Interviewer: Which surface does this 63-residue minibinder cover?

Designer: A stretch of loops and strands, with aromatic and acidic side chains, on the 8-oxo-dGTP pyrophosphatase MutT, a NUDIX enzyme from Streptomycetaceae. All structures and binding outcomes here are computed, not measured.

Interviewer: The target sequence is: MLAPEVFAARLPRHVMSACVLVTDPADRILMLHQAHGYPGHPPWWQLPGGLADLDEKPHQTALREAYEESGIELPAAPRLRVVDYRSSVDGWPPVIDFCFDAGRVPTDTPVVLSAEHDRAAWRSHAEWQPHLQPDQRDWFASVWRARTAGVVLHLNDGREL

The starting binder, our first incumbent, is: FEELEKLFDFLDEYGDKLSDEEILEIISEFYEKYGSDADVRRGIYAKLAEIFGPKRIYKALYR

Computed backbone of the complex, before any changes:
Amino acid sequence: MLAPEVFAARLPRHVMSACVLVTDPADRILMLHQAHGYPGHPPWWQLPGGLADLDEKPHQTALREAYEESGIELPAAPRLRVVDYRSSVDGWPPVIDFCFDAGRVPTDTPVVLSAEHDRAAWRSHAEWQPHLQPDQRDWFASVWRARTAGVVLHLNDGREL
Amino acid sequence: FEELEKLFDFLDEYGDKLSDEEILEIISEFYEKYGSDADVRRGIYAKLAEIFGPKRIYKALYR
Repeated sequence: MLAPEVFAARLPRHVMSACVLVTDPADRILMLHQAHGYPGHPPWWQLPGGLADLDEKPHQTALREAYEESGIELPAAPRLRVVDYRSSVDGWPPVIDFCFDAGRVPTDTPVVLSAEHDRAAWRSHAEWQPHLQPDQRDWFASVWRARTAGVVLHLNDGREL
Repeated sequence: FEELEKLFDFLDEYGDKLSDEEILEIISEFYEKYGSDADVRRGIYAKLAEIFGPKRIYKALYR
């Protein structure tokens, strides 16, 4: 008589994450800068986002993380743009990441950072390119293409099939 | 018997007296010396998750 979690432990595990594209009327995109790097990972810029809490759906994760990390309360129904399967790294379970589009917020919307981040910036898609790590650029180009084309894209390790 | 075990013993005993920034610097210096070894990277990432929580470590690994 085993509990369901014992049987679930025999299945492959995936972790869910979500992030969100937040733009202003000039199509500048909000990104947040990590206050610290980690061994092998110097500080980087990223969209607001993070890992799911228990029982969260992907859009709920995206909205919660955006509020926690930027203080911005976004509309309840963001549009899905990208699903990215991220292969296991050094024995850590693979991640399925959902990138949503929250549309536009007013110019000069305040950003209130948590301790995880030390800077925020609004830049156009093109202006972001030199600030991103090489492994982020293809993924972010796909995010923007999904937004501008009004489609959902499926990626593997940041690349379209 | 590994240098990694000595590092973890130090962090377990004295880590509460160190800032997050100090802990990251100590581990980063170790990583620079030994981080080409996959077993070392796995151990370091597990220790980092213990100290900072797995969510922050996932964000770094899967950014």

Each round makes substitutions in the incumbent, the best binder so far. Is p.Ala46Val + p.Ala60Leu tolerated without loss of affinity?

Designer: No, predicted affinity falls. Binder Ala60 nestles against target Tyr38, His41 and Trp44, and leucine loses the Trp44 contact. Position 46 only grazes target Trp92 either way, but binder Ala49 and Ile57 stop packing on that ring. Crowding is plausible, though neither substitution is isolated.

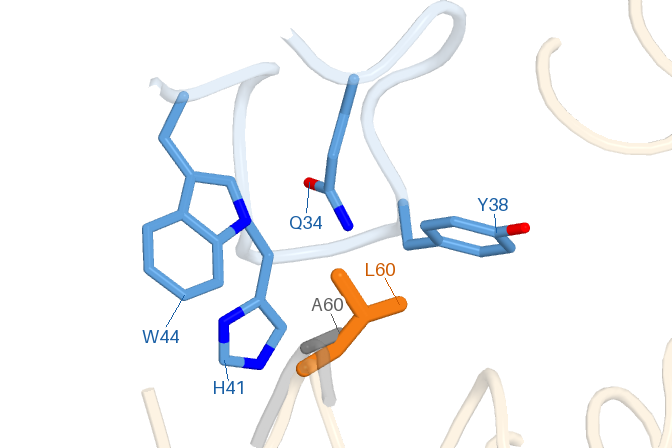
Binder p.Ala60Leu, old side chain gray and new orange, with target Gln34, Tyr38, His41 and Trp44 in blue. Dashes in these pictures mark polar contacts in a single prediction; the text goes by what most predictions agree on, which may be fewer bonds.

Interviewer: Is p.Arg56Leu an upgrade over the incumbent?

Designer: No, a predicted sideways move. Arginine brushes target Tyr38, whereas leucine rests against target Glu116, apparently an even trade. Arg56 stays.

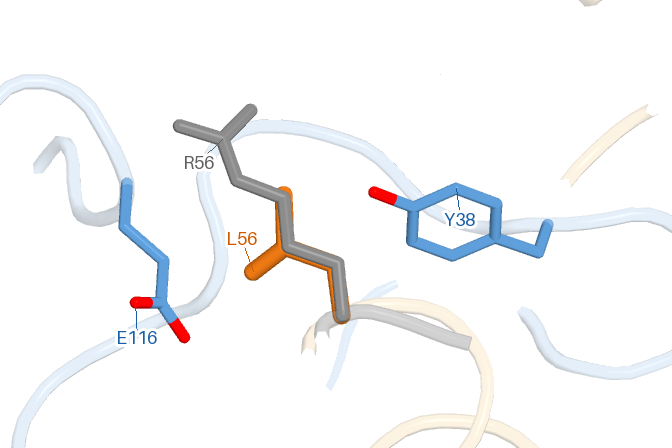
Binder p.Arg56Leu with target Tyr38 and Glu116.

Interviewer: Quick check on p.Ile57Ala: gain, loss, or wash?

Designer: A large predicted loss. Ile57, in the binder's fourth helix, lies against target Tyr38 and Trp92. With alanine, the binder has no reliable placement, suggesting that a methyl group is too small to connect those rings.

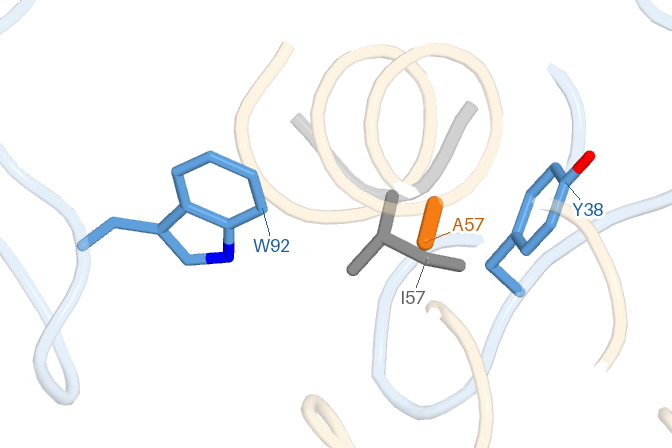
Binder p.Ile57Ala with target Tyr38 and Trp92.

Interviewer: How does p.Arg41Asp + p.Phe52Leu affect the favorability of binding?

Designer: It drops sharply in the prediction, and the pose becomes uncertain. Binder Arg41 forms a salt bridge with target Asp90, while Phe52 only skims target Tyr38. Aspartate would replace attraction with repulsion, a likely cause, though the leucine may contribute.

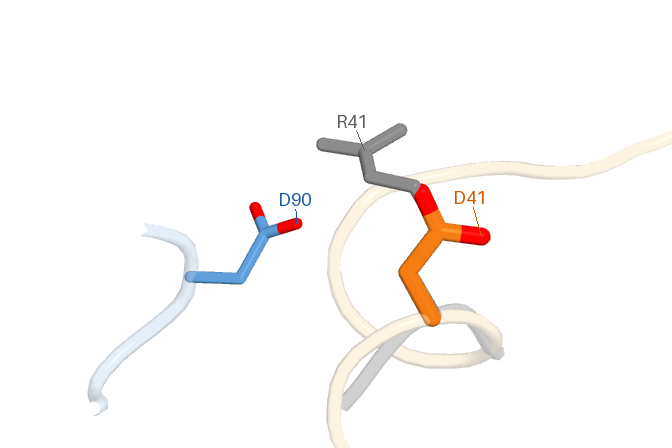
Binder p.Arg41Asp, laid onto the earlier pose, with target Asp90.

Interviewer: Any binding benefit from p.Tyr58Met?

Designer: Yes, a predicted benefit, making this the incumbent. Methionine keeps tyrosine's contacts with target Val15, Leu51, Trp92 and Pro93, giving up Val95. Binder Lys55 also gains a hydrogen bond to the backbone of target Ala52. A flexible chain may fit this hydrophobic patch better than a rigid ring.

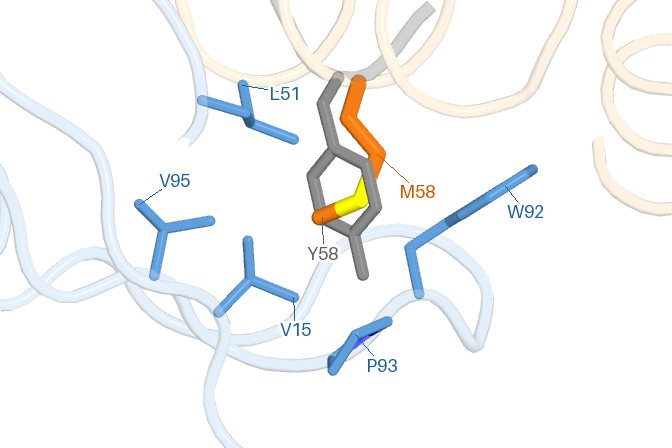
Binder p.Tyr58Met with target Val15, Leu51, Trp92, Pro93 and Val95.

Interviewer: If the incumbent acquires p.Tyr45Arg, which way does binding move?

Designer: Steeply downward, the prediction says, with no convincing pose. Binder Tyr45 touches target Pro39 and Trp92 and hydrogen-bonds to the Pro39 backbone. Charged arginine probably cannot replace a ring that joins two target loops.

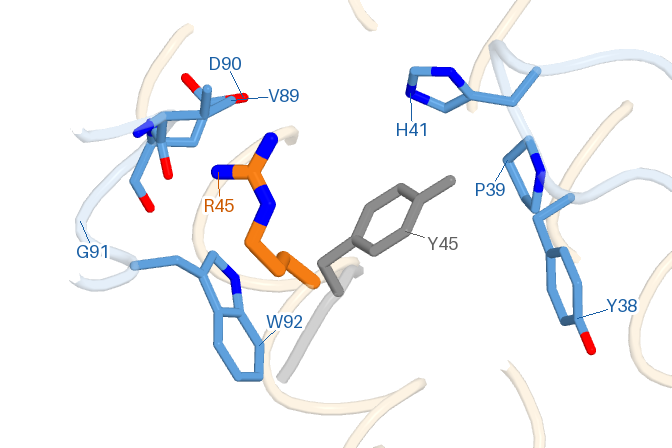
Binder p.Tyr45Arg, laid onto the earlier pose, with target residues including Pro39 and Trp92.

Interviewer: Is p.Ser28Phe + p.Arg42Asn tolerated?

Designer: No, modelled affinity declines. Serine hardly reaches target Pro39, while phenylalanine covers Gly37, Tyr38 and Pro39. But Asn42 only grazes target Asp90, where arginine packed, and binder Arg41 loses its salt bridge there. That loss may outweigh the added packing.

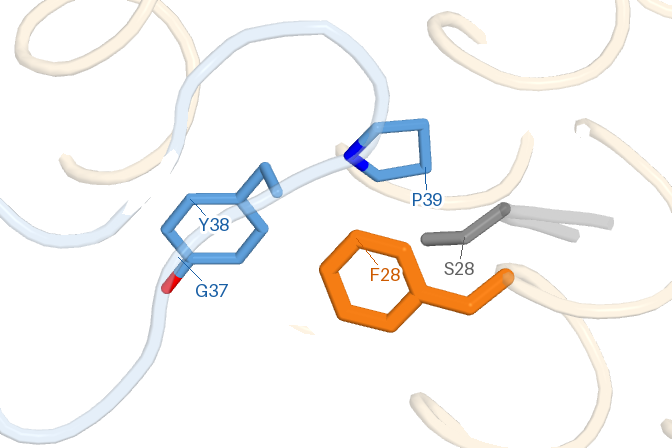
Binder p.Ser28Phe with target Gly37, Tyr38 and Pro39.

Interviewer: Is p.Ile57Phe + p.Met58Tyr an upgrade?

Designer: No, a major predicted downgrade. Phe57 keeps target Tyr38 but loses Trp92. Tyr58 leaves target Val15, Trp92 and Pro93, lying against Ser17, Gly50 and Leu51. The two neighboring rings may be too bulky to settle beside Trp92 together.

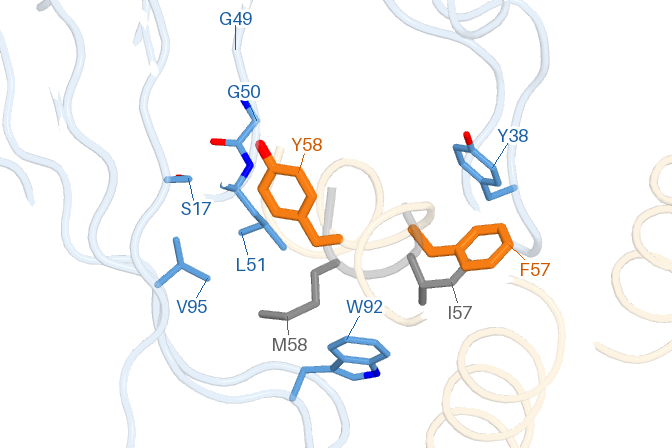
Binder p.Ile57Phe + p.Met58Tyr with target residues including Ser17, Tyr38, Leu51 and Trp92.

Interviewer: Gain, loss, or wash for p.Arg42Lys + p.Leu48Met?

Designer: A large computed loss. Lys42 still meets target Asp90, and Met48 still meets target Pro39. Binder Tyr45 and Arg56 lose some packing while Pro54 gains some, but the contacts don't explain so large a drop.

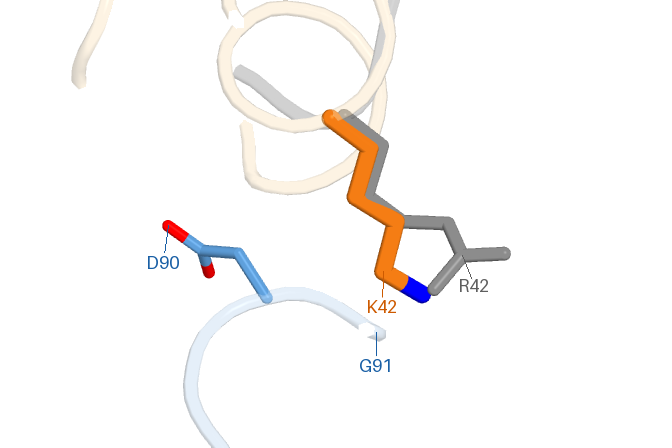
Binder p.Arg42Lys with target Asp90 and Gly91.

Interviewer: What does p.Leu61Lys + p.Arg63Glu do to the favorability of binding?

Designer: It is predicted to fall a long way. Lys61 retains leucine's contact with target Trp92 and adds a salt bridge to Asp90. Glu63 hydrogen-bonds to target Trp44 and Gln46 but forfeits arginine's salt bridge to Asp135. Reversing the charge near that acid may be costly, though the lysine could share the blame.

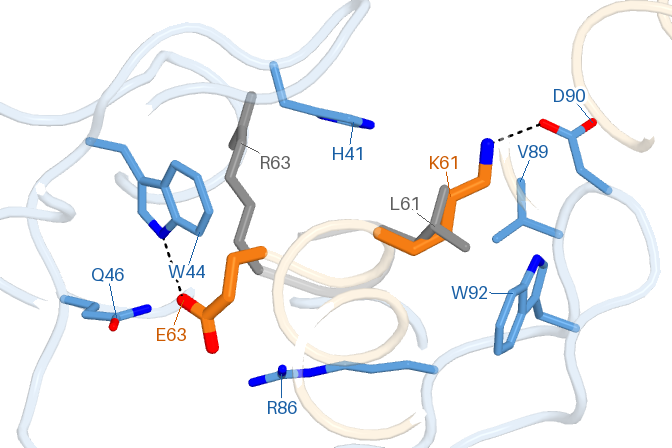
Binder p.Leu61Lys + p.Arg63Glu with target residues including Trp44, Gln46, Asp90 and Trp92.

Interviewer: Any benefit from p.Leu24Met + p.Arg42Met?

Designer: None, it's a serious predicted liability. Position 24 slides from target His36 and Tyr38 to Tyr38 and Pro39, and binder Ile27 loses Pro39. Met42 still touches target Asp90, but without a complementary charge. Either change could be responsible.

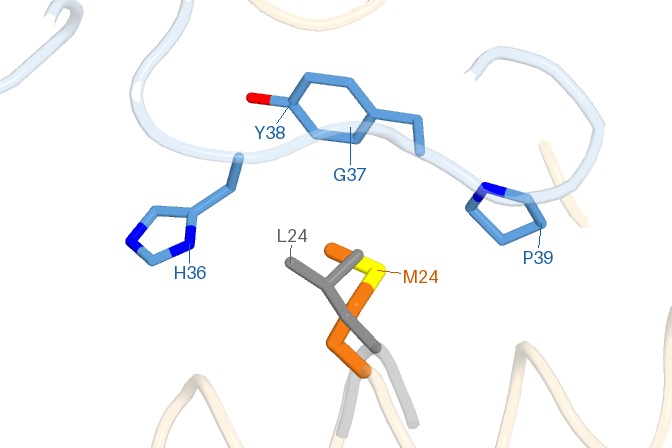
Binder p.Leu24Met with target His36, Gly37, Tyr38 and Pro39.

Interviewer: Suppose the incumbent acquires p.Tyr62Phe. Where does binding go?

Designer: Probably nowhere; the prediction stays flat and Tyr62 remains. Phenylalanine loses the hydrogen bonds to the backbone of target Val89, Trp92 and Pro93. It keeps its own backbone bond to target Arg86 and the packing against Arg86, Val89, Trp92 and Val95, so the hydroxyl seems dispensable.

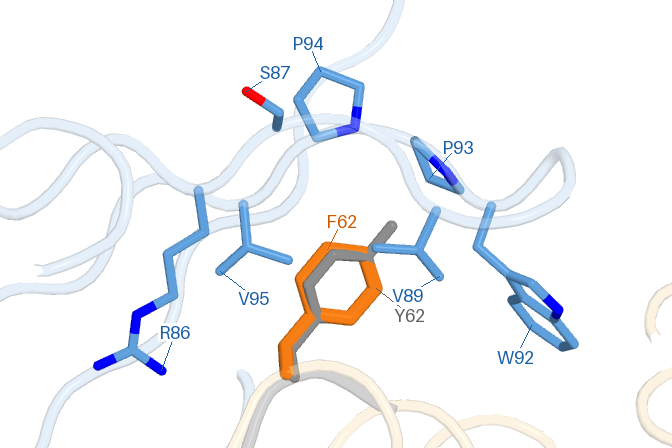
Binder p.Tyr62Phe with target residues including Arg86, Val89, Trp92, Pro93 and Val95.

Interviewer: Is p.Ala46Lys + p.Met58Phe tolerated without loss of affinity?

Designer: No, expected affinity drops. Lys46 loses alanine's faint touch on target Trp92. Phe58 keeps methionine's partners and adds target Val95, but binder Lys55 loses its bond to target Ala52. This fits a preference for flexibility at 58, without isolating it.

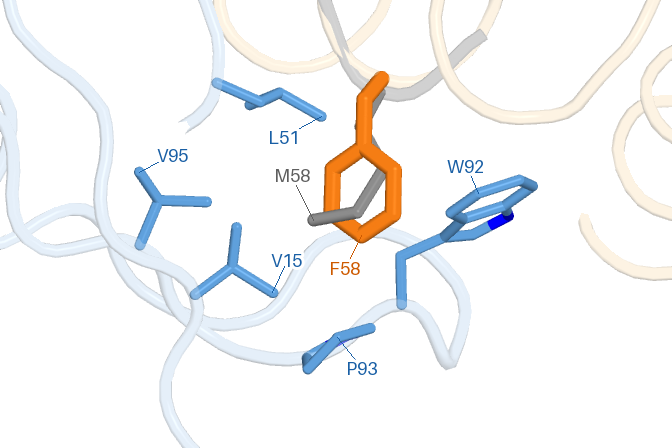
Binder p.Met58Phe with target Val15, Leu51, Trp92, Pro93 and Val95.

Interviewer: Is p.Phe1Met + p.Ser28Thr an upgrade?

Designer: Yes, a predicted upgrade, and both substitutions enter the incumbent. Neither residue at position 1 has a steady target contact. Thr28 brushes target Tyr38 as well as the Pro39 that serine grazed, and binder Pro54 now leans on target Trp92. These small changes don't clearly explain the gain or show which substitution earns it.

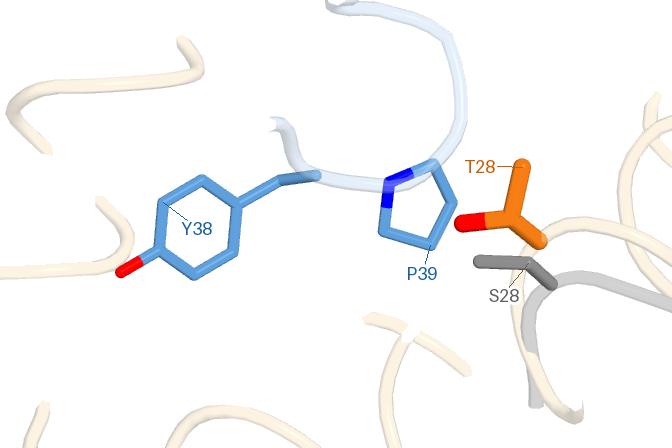
Binder p.Ser28Thr with target Tyr38 and Pro39.

Interviewer: Quick check on p.Arg41Tyr + p.Lys55Phe: gain, loss, or wash?

Designer: A heavy predicted loss, with no dependable pose. Binder Arg41 and Lys55 pair with target Asp90 and Asp53 respectively. Neutral rings can make neither salt bridge, which probably outweighs any relief from removing Lys55's charge near target Arg64.

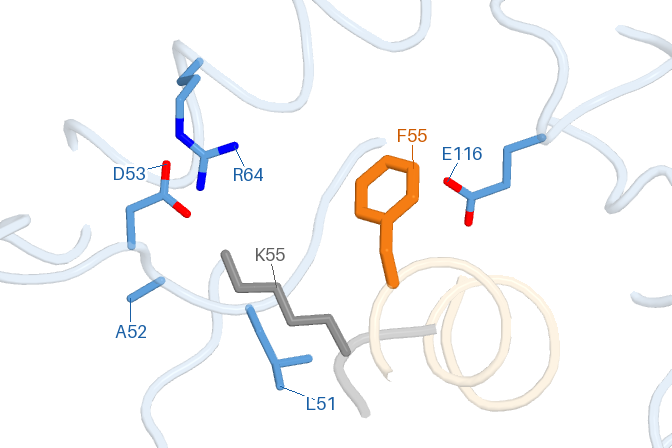
Binder p.Lys55Phe, laid onto the earlier pose, with target residues including Leu51, Ala52, Asp53 and Arg64.

Interviewer: How does p.Ala60Pro affect the favorability of binding?

Designer: It plunges in the prediction. Proline still touches target Tyr38 and Trp44, but alanine's backbone hydrogen bond to target His41 disappears. The pose shifts, and binder Leu24 leaves target His36 and Tyr38. Proline, constrained and lacking an amide hydrogen, may distort this helix.

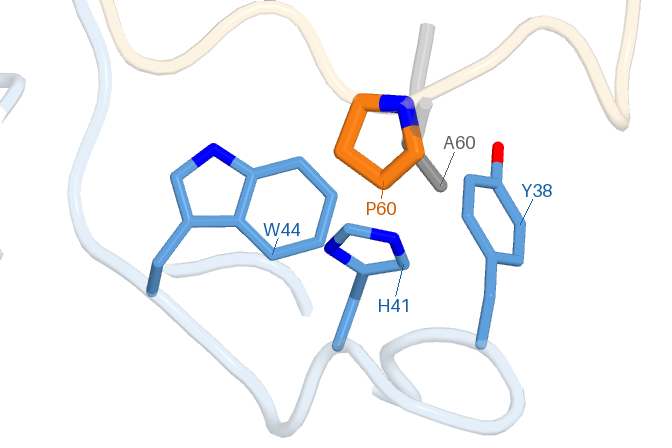
Binder p.Ala60Pro with target Tyr38, His41 and Trp44.

Interviewer: Any binding benefit from p.Arg41Phe?

Designer: None, it's a severe predicted liability, and the binder cannot be placed with confidence. Phenylalanine cannot supply the salt bridge to target Asp90. This substitution stands alone, so it implicates Arg41 directly, in agreement with the aspartate and tyrosine rounds.

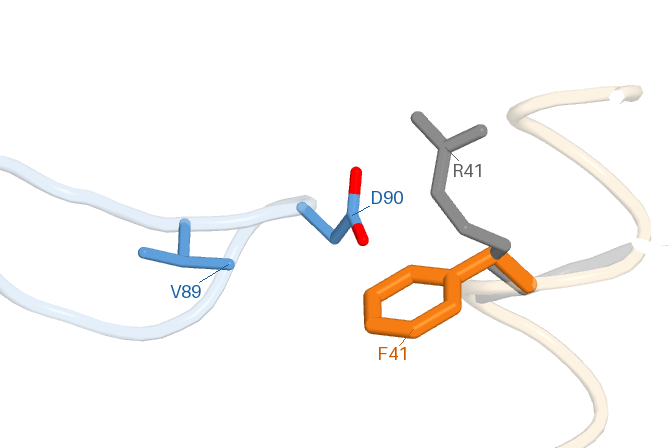
Binder p.Arg41Phe, laid onto the earlier pose, with target Val89 and Asp90.

Interviewer: Which design comes out best?

Designer: The one carrying p.Phe1Met + p.Ser28Thr + p.Tyr58Met, predicted to bind far better than the start, with a confidently modelled interface: MEELEKLFDFLDEYGDKLSDEEILEIITEFYEKYGSDADVRRGIYAKLAEIFGPKRIMKALYR

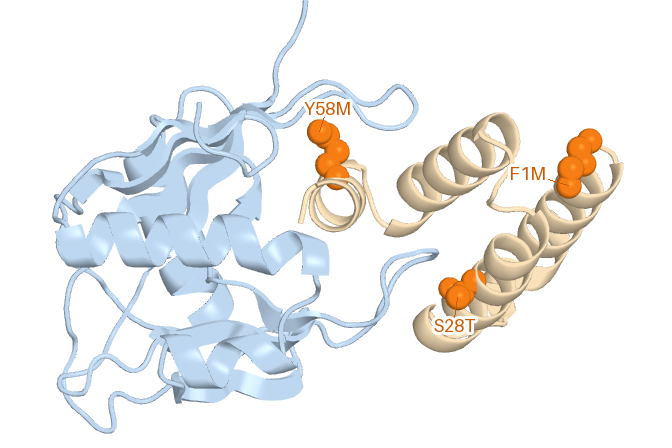
The final complex, target pale blue and binder pale orange, with the side chains from p.Phe1Met + p.Ser28Thr + p.Tyr58Met as orange spheres.

Interviewer: So what does this target want from a binder?

Designer: The predictions favor well-fitted hydrophobic packing around target Tyr38, Pro39 and Trp92. On the binder, that means tyrosine at 45, isoleucine at 57, flexible methionine at 58, small alanine at 60, and either tyrosine or phenylalanine at 62.

They also favor positive charges facing the target's acids, most clearly binder Arg41 against Asp90. Binder Arg42, Lys55 and Arg63 look worth keeping too, though that evidence comes from paired substitutions.

They argue against shrinking 57, placing arginine at 45 or proline at 60, putting rings at both 57 and 58, and giving up the existing salt bridges, even for extra contacts elsewhere.